Our target is tRNA pseudouridine synthase C from Gammaproteobacteria, or possibly one domain of it: MLEILYQDPWLVAVNKPAGWLVHRSWLDRDEKVVVMQTVRDQIGQHVFTAHRLDRPTSGVLLMGLSSEAGRRLAQQFRAAPHP

Our starting binder is a nanobody: EVQLQASGGGLVQAGGSLRLSCAASGRTSNILLSAWFRQAPGKEREFVTAILVSTDVASYTDSVKGRFTISRDNAKNTVYLEMNSLKPEDTAVYYCATLVRLGGRSPSEFGYTLYWGQGTQVTVSS

Predicted starting complex, target first:
């Protein structure tokens, strides 16, 4: 269903369609077009957030293939630049 | 190690254009993704755009879609941000970032590192 752009043992990149949610919350529990659930079902394993794209945004989205990979990616995206 | 040098910022009037560059040097053979972030005074750093090296598929935050374009020059390990129709709200320090797999010593080691440039100031006046 979703286009897988890149995958290795630690992360996956997908081409997110416009209008899809990255992550379903309890507020969005009736939503059917959710990237994380769709990718999980396509590749047969859980995926973990590393960063988010707003619902109307399309394009490349990275996700971790373990909770540790997701955490390490997210931490690095949030880190302040160091001279 | 990877070093990133961002350049091309400046002062422009609203409606104007700028092109930012981000040149990568050092161990650059395994770049997966390059991105631009920005930080306005008194605000947290926010995502602007990213491009996946293998496919050139890009994503853009909603506020810049249709006005900004990210691109790459493979031969130079350089990423560009073309900014058109600039608005005062685009005023910020723009930082490039590059996700590189340097490889761990073992197959199980997470080997991705996100490197950051120093930033380049963009100021859009009315």
């Amino acid at each position: 269903m979703l286009e897988i752009l890149y995958q290795d043992p630690w992360l996956v990149a997908v081409n997110k369609p416009a209008g899809w949610l990255v992550h379903r919350s309890w507020l969005d529990r009736d939503e059917k077009v959710v990237v994380m659930q769709t990718v999980r079902d396509q590749i047969g394993q859980h995926v973990f957030t590393a960063h988010r794209l707003d619902r109307p945004t399309s394009g490349v989205l990275l996700m971790g293939l373990s909770s540790e990979a997701g955490r390490r990616l997210a931490q690095q995206f949030r880190a302040a630049p160091h001279p | 190690e990877v070093q990133l040098q961002a350049s091309g910022g400046g002062l422009v009037q609203a409606g104007g254009s700028l092109r930012l560059s981000c040149a990568a040097s050092g161990r650059t053979s395994n770049i997966l993704l390059s991105a631009w972030f920005r930080q306005a005074p008194g605000k947290e750093r926010e995502f602007v755009t990213a491009i996946l090296v293998s496919t050139d598929v890009a994503s853009y935050t909603d506020s810049v879609k249709g006005r900004f374009t990210i691109s790459r020059d493979n031969a130079k390990n350089t990423v560009y941000l073309e900014m058109n129709s600039l608005k005062p709200e685009d005023t910020a320090v723009y930082y490039c970032a590059t996700l590189v797999r340097l490889g761990g010593r073992s197959p199980s080691e997470f080997g991705y590192t996100l490197y950051w440039g120093q930033g380049t100031q963009v100021t859009v006046s009315s």

The site on the target spans strand residues such as L5, Y6, L11, V60 and L62, loops carrying D8, W10 and L53, and a helix running through A69, Q76 and F77. The binder's CDR1 and CDR2 lie against the strands, CDR3 reaches W10 and the helix, and the framework meets L53 and the target's tail. Numbering is sequential along each chain, with no antibody scheme. Every structure here, and every verdict on whether binding rises, falls or holds, is computed rather than measured.

We begin with L to I at position 52 and A to V at position 58, in CDR2. This variant is predicted to bind as well as the start. L52 touches the target's L5, A13 and V60, whereas isoleucine keeps only L5, and position 58 is marginal either way. New framework contacts, including F47 against the target's G59 and V60, may compensate. We keep the starting design.

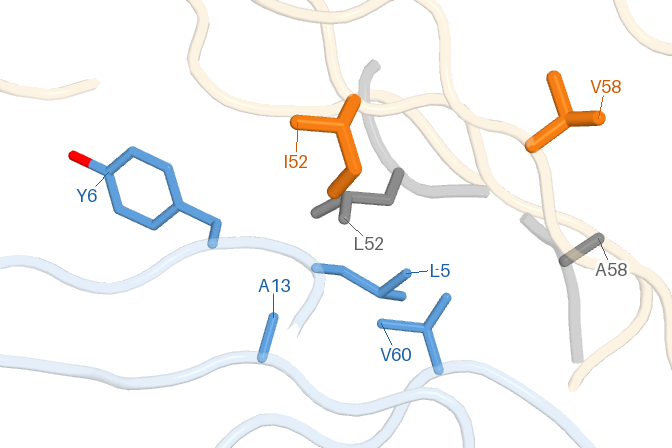
L to I at position 52 and A to V at position 58 near the target's L5, A13 and V60, with old side chains gray, new ones orange and target residues blue. These views use one predicted model apiece and draw its polar contacts as dashes; a bond that most other predictions lack is treated as absent in the text.

Should we make V to T at position 57 and Y to W at position 112, predicted recognition continues essentially unaltered. The more polar threonine nearly lets go of the target's L5. In CDR3, tryptophan keeps hydrogen bonds to the target's D8 and Q76 and rests on Y6 and L11, but gives up tyrosine's bond to Y6 and its contact with W10. Neither mutation is kept.

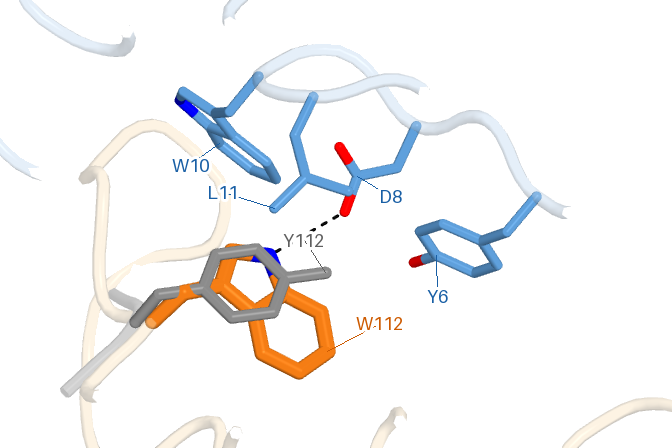
Y to W at position 112, with the target's Y6, D8, W10 and L11.

T to F at position 55 with P to A at position 107 produces looser binding in the model. The phenylalanine meets the target's Y6 instead of L5, and the binder's L52 loses A13 and V60. The bulky ring may be displacing CDR2, a cost that A107's new backbone hydrogen bond to the target's W10 apparently cannot repay.

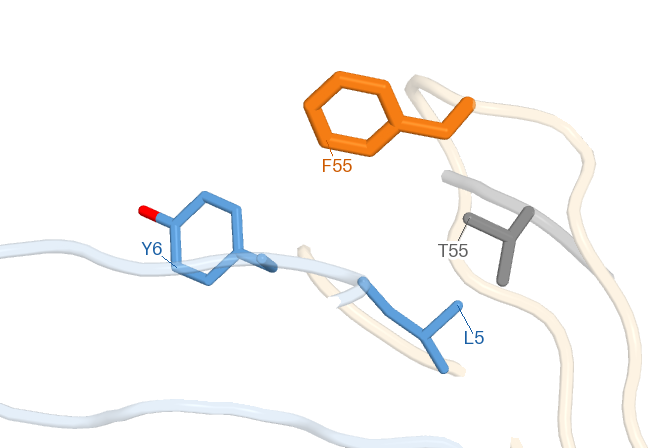
T to F at position 55, with the target's L5 and Y6.

With R to G at position 101 and P to I at position 107 installed, we expect an equivalent binder. Glycine gives up the arginine's contact with the target's W10, which position 107 only grazes before and after. That arginine contact seems dispensable, but we still keep the starting design.

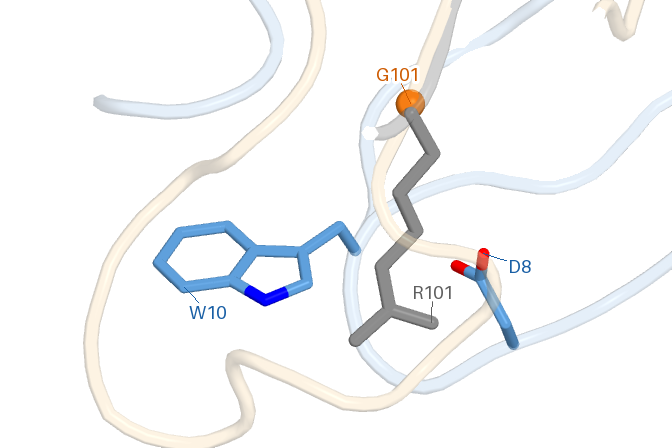
R to G at position 101, with the target's D8 and W10.

The variant with L to Y at position 52 and F to V at position 110 is predicted to lower affinity sharply. It cannot be placed reliably on the target, so we have only the old contacts. L52 sits against the target's L5, A13 and V60, and F110 against W10, A69, R72 and L73. Tyrosine could crowd the first patch, or valine underfill the second; this trial cannot tell us which.

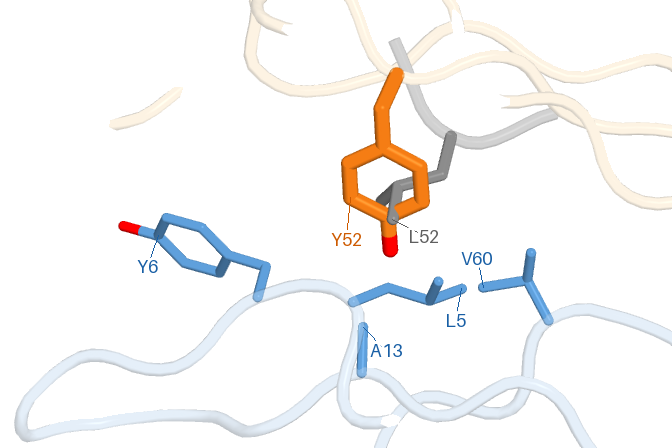
L to Y at position 52, with the target's L5, Y6, A13 and V60.

Next comes A to S at position 50 with Y to W at position 112, predicted to be a stronger binder. The tryptophan again lies on the target's Y6 and L11 and hydrogen-bonds to D8, as suits a broad ring with an NH donor. Serine, like alanine, just brushes the target's V60, while the binder's S59 gains a bond to the backbone of S58. Since W112 was neutral alongside T57, its partner seems to matter, though the contacts don't clearly say why. This pair becomes the best design so far.

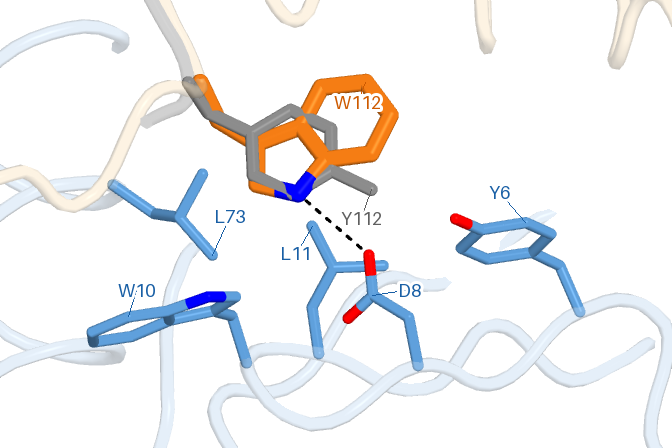
Y to W at position 112, with the target's Y6, D8, W10, L11 and L73.

Should we now make L to V at position 99 and L to G at position 114, predicted recognition deteriorates badly, and no dependable complex emerges. L99 only skims the target's L11, L62 and L73. L114, however, leans on the helix at Q76 and F77 and bonds to Q76 through its backbone. Glycine removes that side chain and may loosen the backbone too, making it the likelier cause.

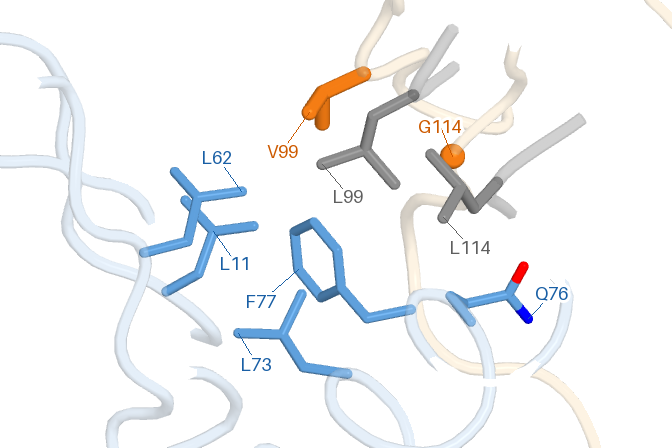
L to G at position 114 and L to V at position 99, with the target's L11, L62, L73, Q76 and F77.

R to V at position 101 with L to G at position 114 produces far looser predicted binding than the best design so far, again without a trustworthy pose. R101 hardly reaches the target's W10 here, and it has proved expendable before. The shared mutation points toward the loss of leucine against the target's Q76 and F77.

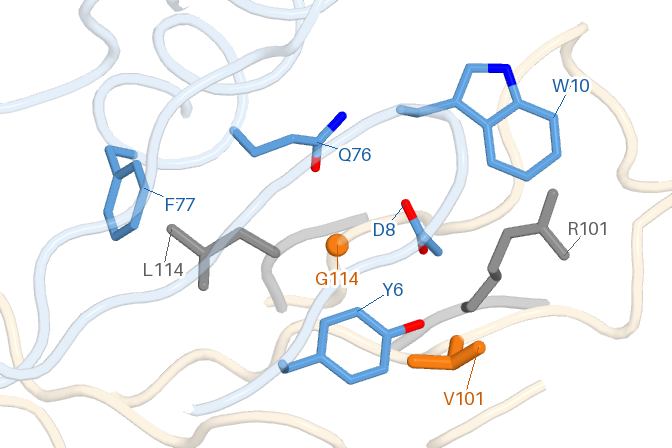
L to G at position 114 and R to V at position 101, with the target's D8, W10, Q76 and F77.

With F to Y at position 110 and G to P at position 111 installed, the model gives a superior binder. Tyrosine keeps the target's W10, A69 and R72, though it loses L73. Glycine had no lasting contact, but proline settles against W10. Proline rings pair well with aromatic faces and can stiffen a loop, so either effect may contribute, although we cannot separate the two mutations. Both go into the best design so far.

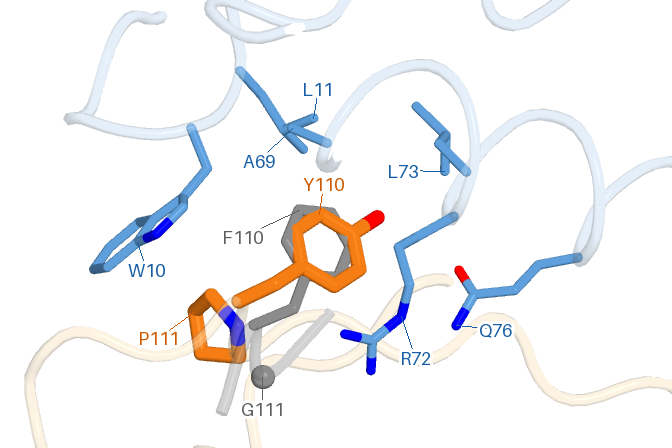
F to Y at position 110 and G to P at position 111, with the target's W10, A69, R72 and L73.

P to V at position 111 with L to M at position 114 is predicted to be strongly affinity-lowering, and yields no reliable pose. The pair replaces both the proline on the target's W10 and the leucine on Q76 and F77. The replacements are hydrophobic too, which suggests that shape or rigidity matters at one or both positions.

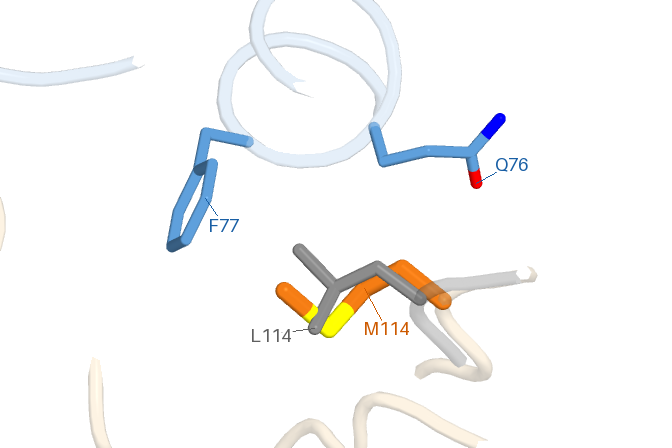
L to M at position 114, with the target's Q76 and F77.

Back in CDR2, L to F at position 52 with S to I at position 54 gives a weaker binder in the prediction. Phenylalanine adds the target's Y6 and A13 to leucine's L5 and V60, while position 54 loses its faint touch on L5. But the binder's V57 leaves L5, and its S59 loses G59 and the backbone bond to V60. The larger ring may gain its contacts at its neighbours' expense.

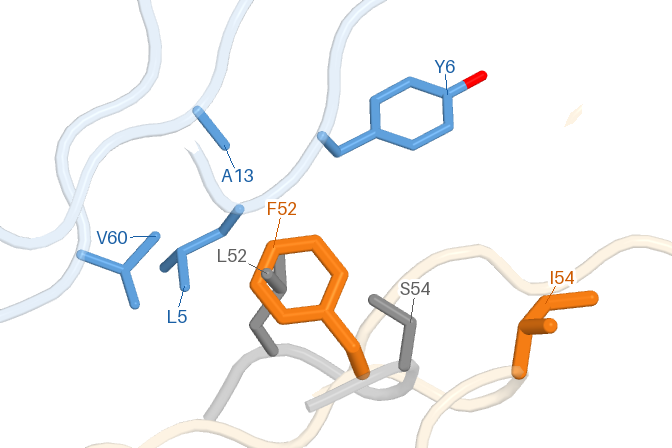
L to F at position 52 and S to I at position 54, with the target's L5, Y6, A13 and V60.

Should we make S to G at position 108 and W to T at position 112, recognition is expected to fall steeply. S108 was only just within reach of the target's W10. At 112, threonine keeps L11 but loses Y6 and the hydrogen bonds to D8 and Q76. It is probably too small to span this patch, and a new bond from the binder's R101 to Y6 does not rescue it.

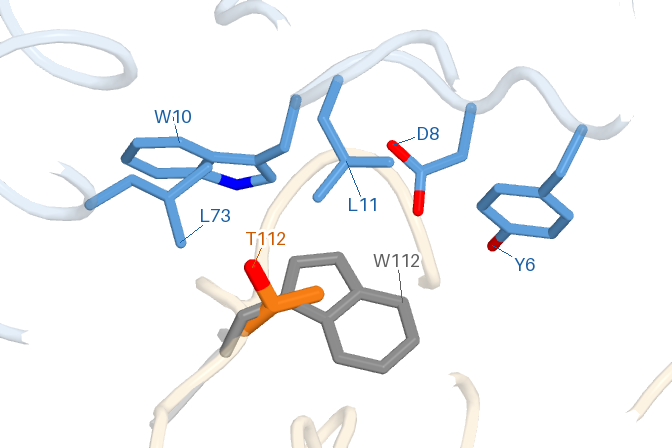
W to T at position 112, with the target's Y6, D8, W10, L11 and L73.

L to Y at position 33 with R to K at position 101 produces tighter predicted binding. From CDR1, tyrosine retains leucine's contacts with the target's V60 and L62 and extends to F77, linking strand and helix. Lysine stays peripheral, brushing D8 and W10. Better filling of that hydrophobic space is the more plausible explanation, though neither mutation is tested alone. We carry both forward as the best design so far.

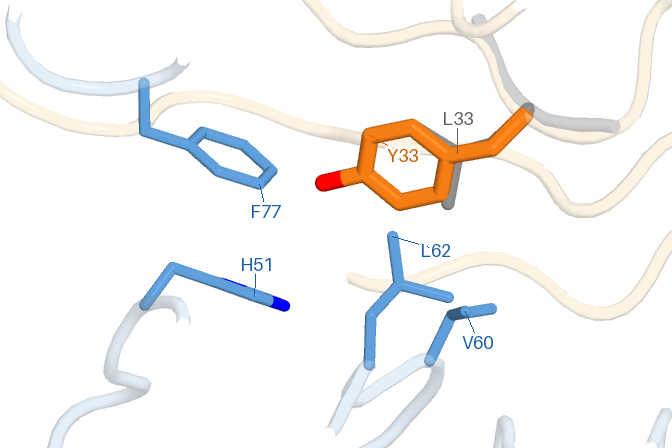
L to Y at position 33, with the target's H51, V60, L62 and F77.

With L to D at position 32 and S to Y at position 59 installed, we expect a much inferior binder. Charged aspartate all but abandons the target's Y6, where leucine made a nonpolar contact. Tyrosine reaches the target's L5, N15 and V60 but forfeits serine's hydrogen bonds to the backbone of S58 and V60. The binder's Y33 also loses F77, suggesting that the disturbance spreads.

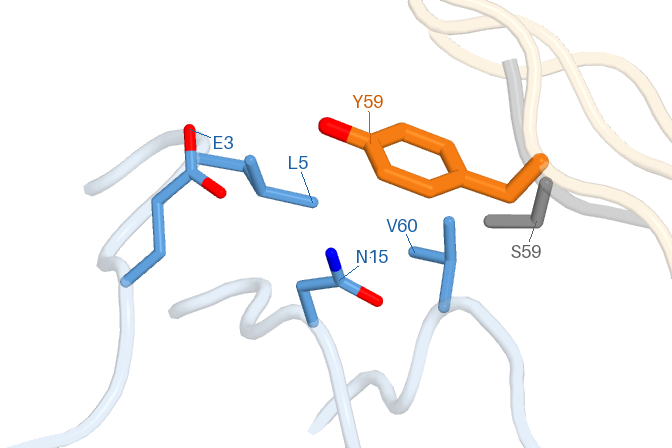
S to Y at position 59, with the old binder laid onto the new pose and the target's E3, L5, N15 and V60 shown.

Y to R at position 33 with T to K at position 113 is computed to lower affinity. Arginine forms a salt bridge with the target's D54 and keeps L62, but loses V60 and F77. Position 113 remains at the fringe of Q76. A charge pair seems a poor exchange for a ring in these hydrophobic surroundings.

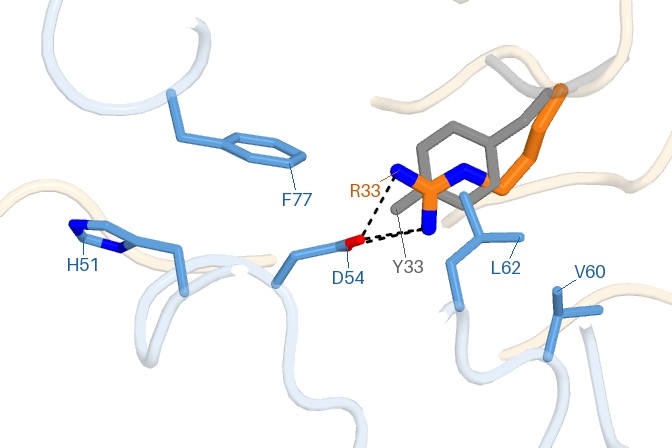
Y to R at position 33, with the target's H51, D54, V60, L62 and F77.

Against the best design so far, T to M at position 55 with K to V at position 101 is a weaker predicted binder. Methionine touches the target's L5, as threonine did, and valine only skims Y6. The clearer change lies elsewhere: the binder's W112 trades Y6 and its bond to D8 for W10 and A69. That shift may be the cost, though the contacts don't reveal which mutation causes it.

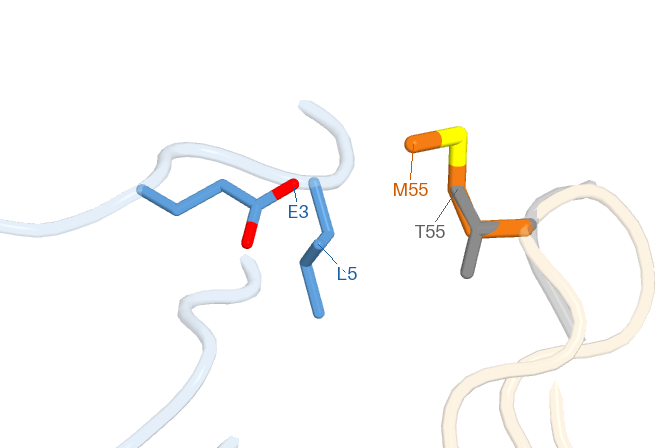
T to M at position 55, with the target's E3 and L5.

Should we make V to M at position 57 and Y to V at position 110, modelled recognition stays about the same. Methionine adds the target's N15 and G59 to L5 and V60. Valine keeps W10, A69 and R72 and adds E68. So position 110 needs no ring in this setting, which hints that Y52 was the problem in the earlier pairing with V110. Neither mutation is adopted.

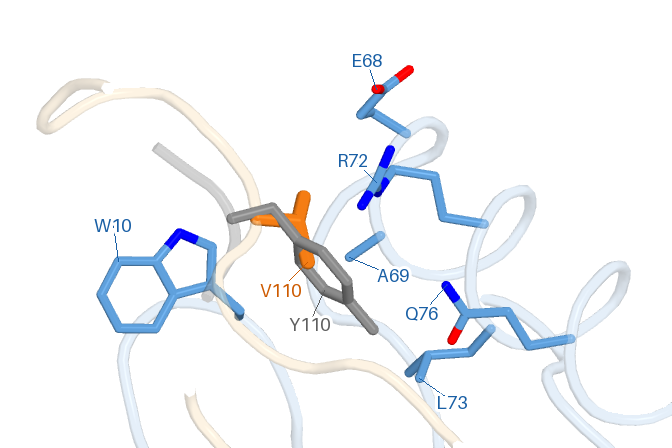
Y to V at position 110, with the target's W10, E68, A69 and R72.

L to I at position 52 with L to S at position 114 produces looser binding in the calculation. Isoleucine loses the target's A13, but it was tolerated earlier. Serine loses F77 and the backbone bond to Q76, and the binder's nearby W116 loses its own hold on both residues. We can infer that L114 helps seat this whole stretch against the helix.

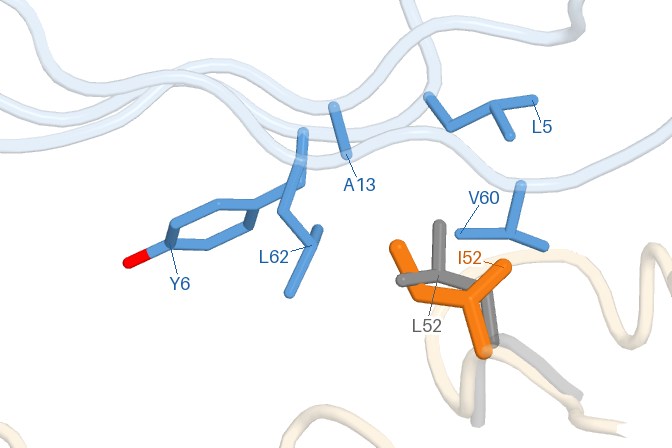
L to I at position 52, with the target's L5, A13, V60 and L62.

With Y to R at position 33 and P to S at position 107 installed, the prediction is a far inferior binder, with no credible pose. We again remove the ring from the target's V60, L62 and F77. P107 scarcely meets W10, so the old contacts don't explain why this pair fares so much worse than the other R33 variant.

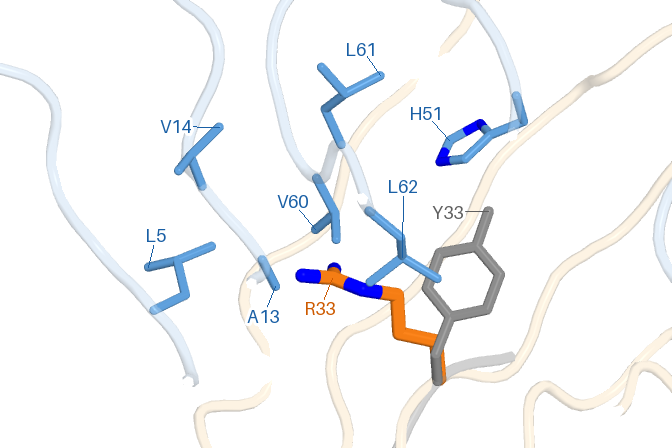
Y to R at position 33, with the variant laid onto the earlier design's pose and the target's H51, V60 and L62 among the residues shown.

The best design overall carries Y33, S50, K101, Y110, P111 and W112. It has a confidently modelled interface and is predicted to bind far better than the start: EVQLQASGGGLVQAGGSLRLSCAASGRTSNILYSAWFRQAPGKEREFVTSILVSTDVASYTDSVKGRFTISRDNAKNTVYLEMNSLKPEDTAVYYCATLVKLGGRSPSEYPWTLYWGQGTQVTVSS

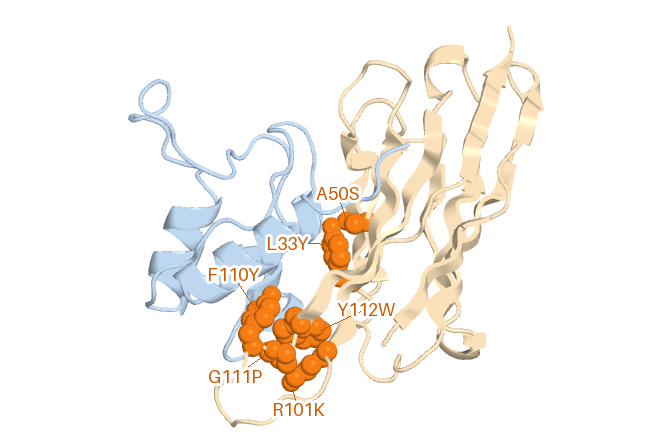
The whole final complex, with the target pale blue, the binder pale orange and side chains that differ from the start as orange spheres.

So what does this target want? Remembering that every mutation came with a partner, the predictions favor well-fitted hydrophobic side chains, supported by hydrogen bonds. They favor tyrosine at binder position 33, bridging the target's V60, L62 and F77, and leucine at 114, beside framework W116, against Q76 and F77. Position 112 does best with a large aromatic that covers Y6 and bonds to D8. Proline at 111 suits W10, while position 110 accepts a ring or, alongside that proline, valine.

Along the strands, the predictions favor keeping the binder's L32, a medium aliphatic residue at 52, a small threonine at 55, and serine at 59 to bond with the target's backbone. Positions 57 and 101 allow more variety. The things to avoid are charge at 32 or 33, rings at 52, 55 or 59, a small residue at 112, and glycine, serine or even methionine at 114.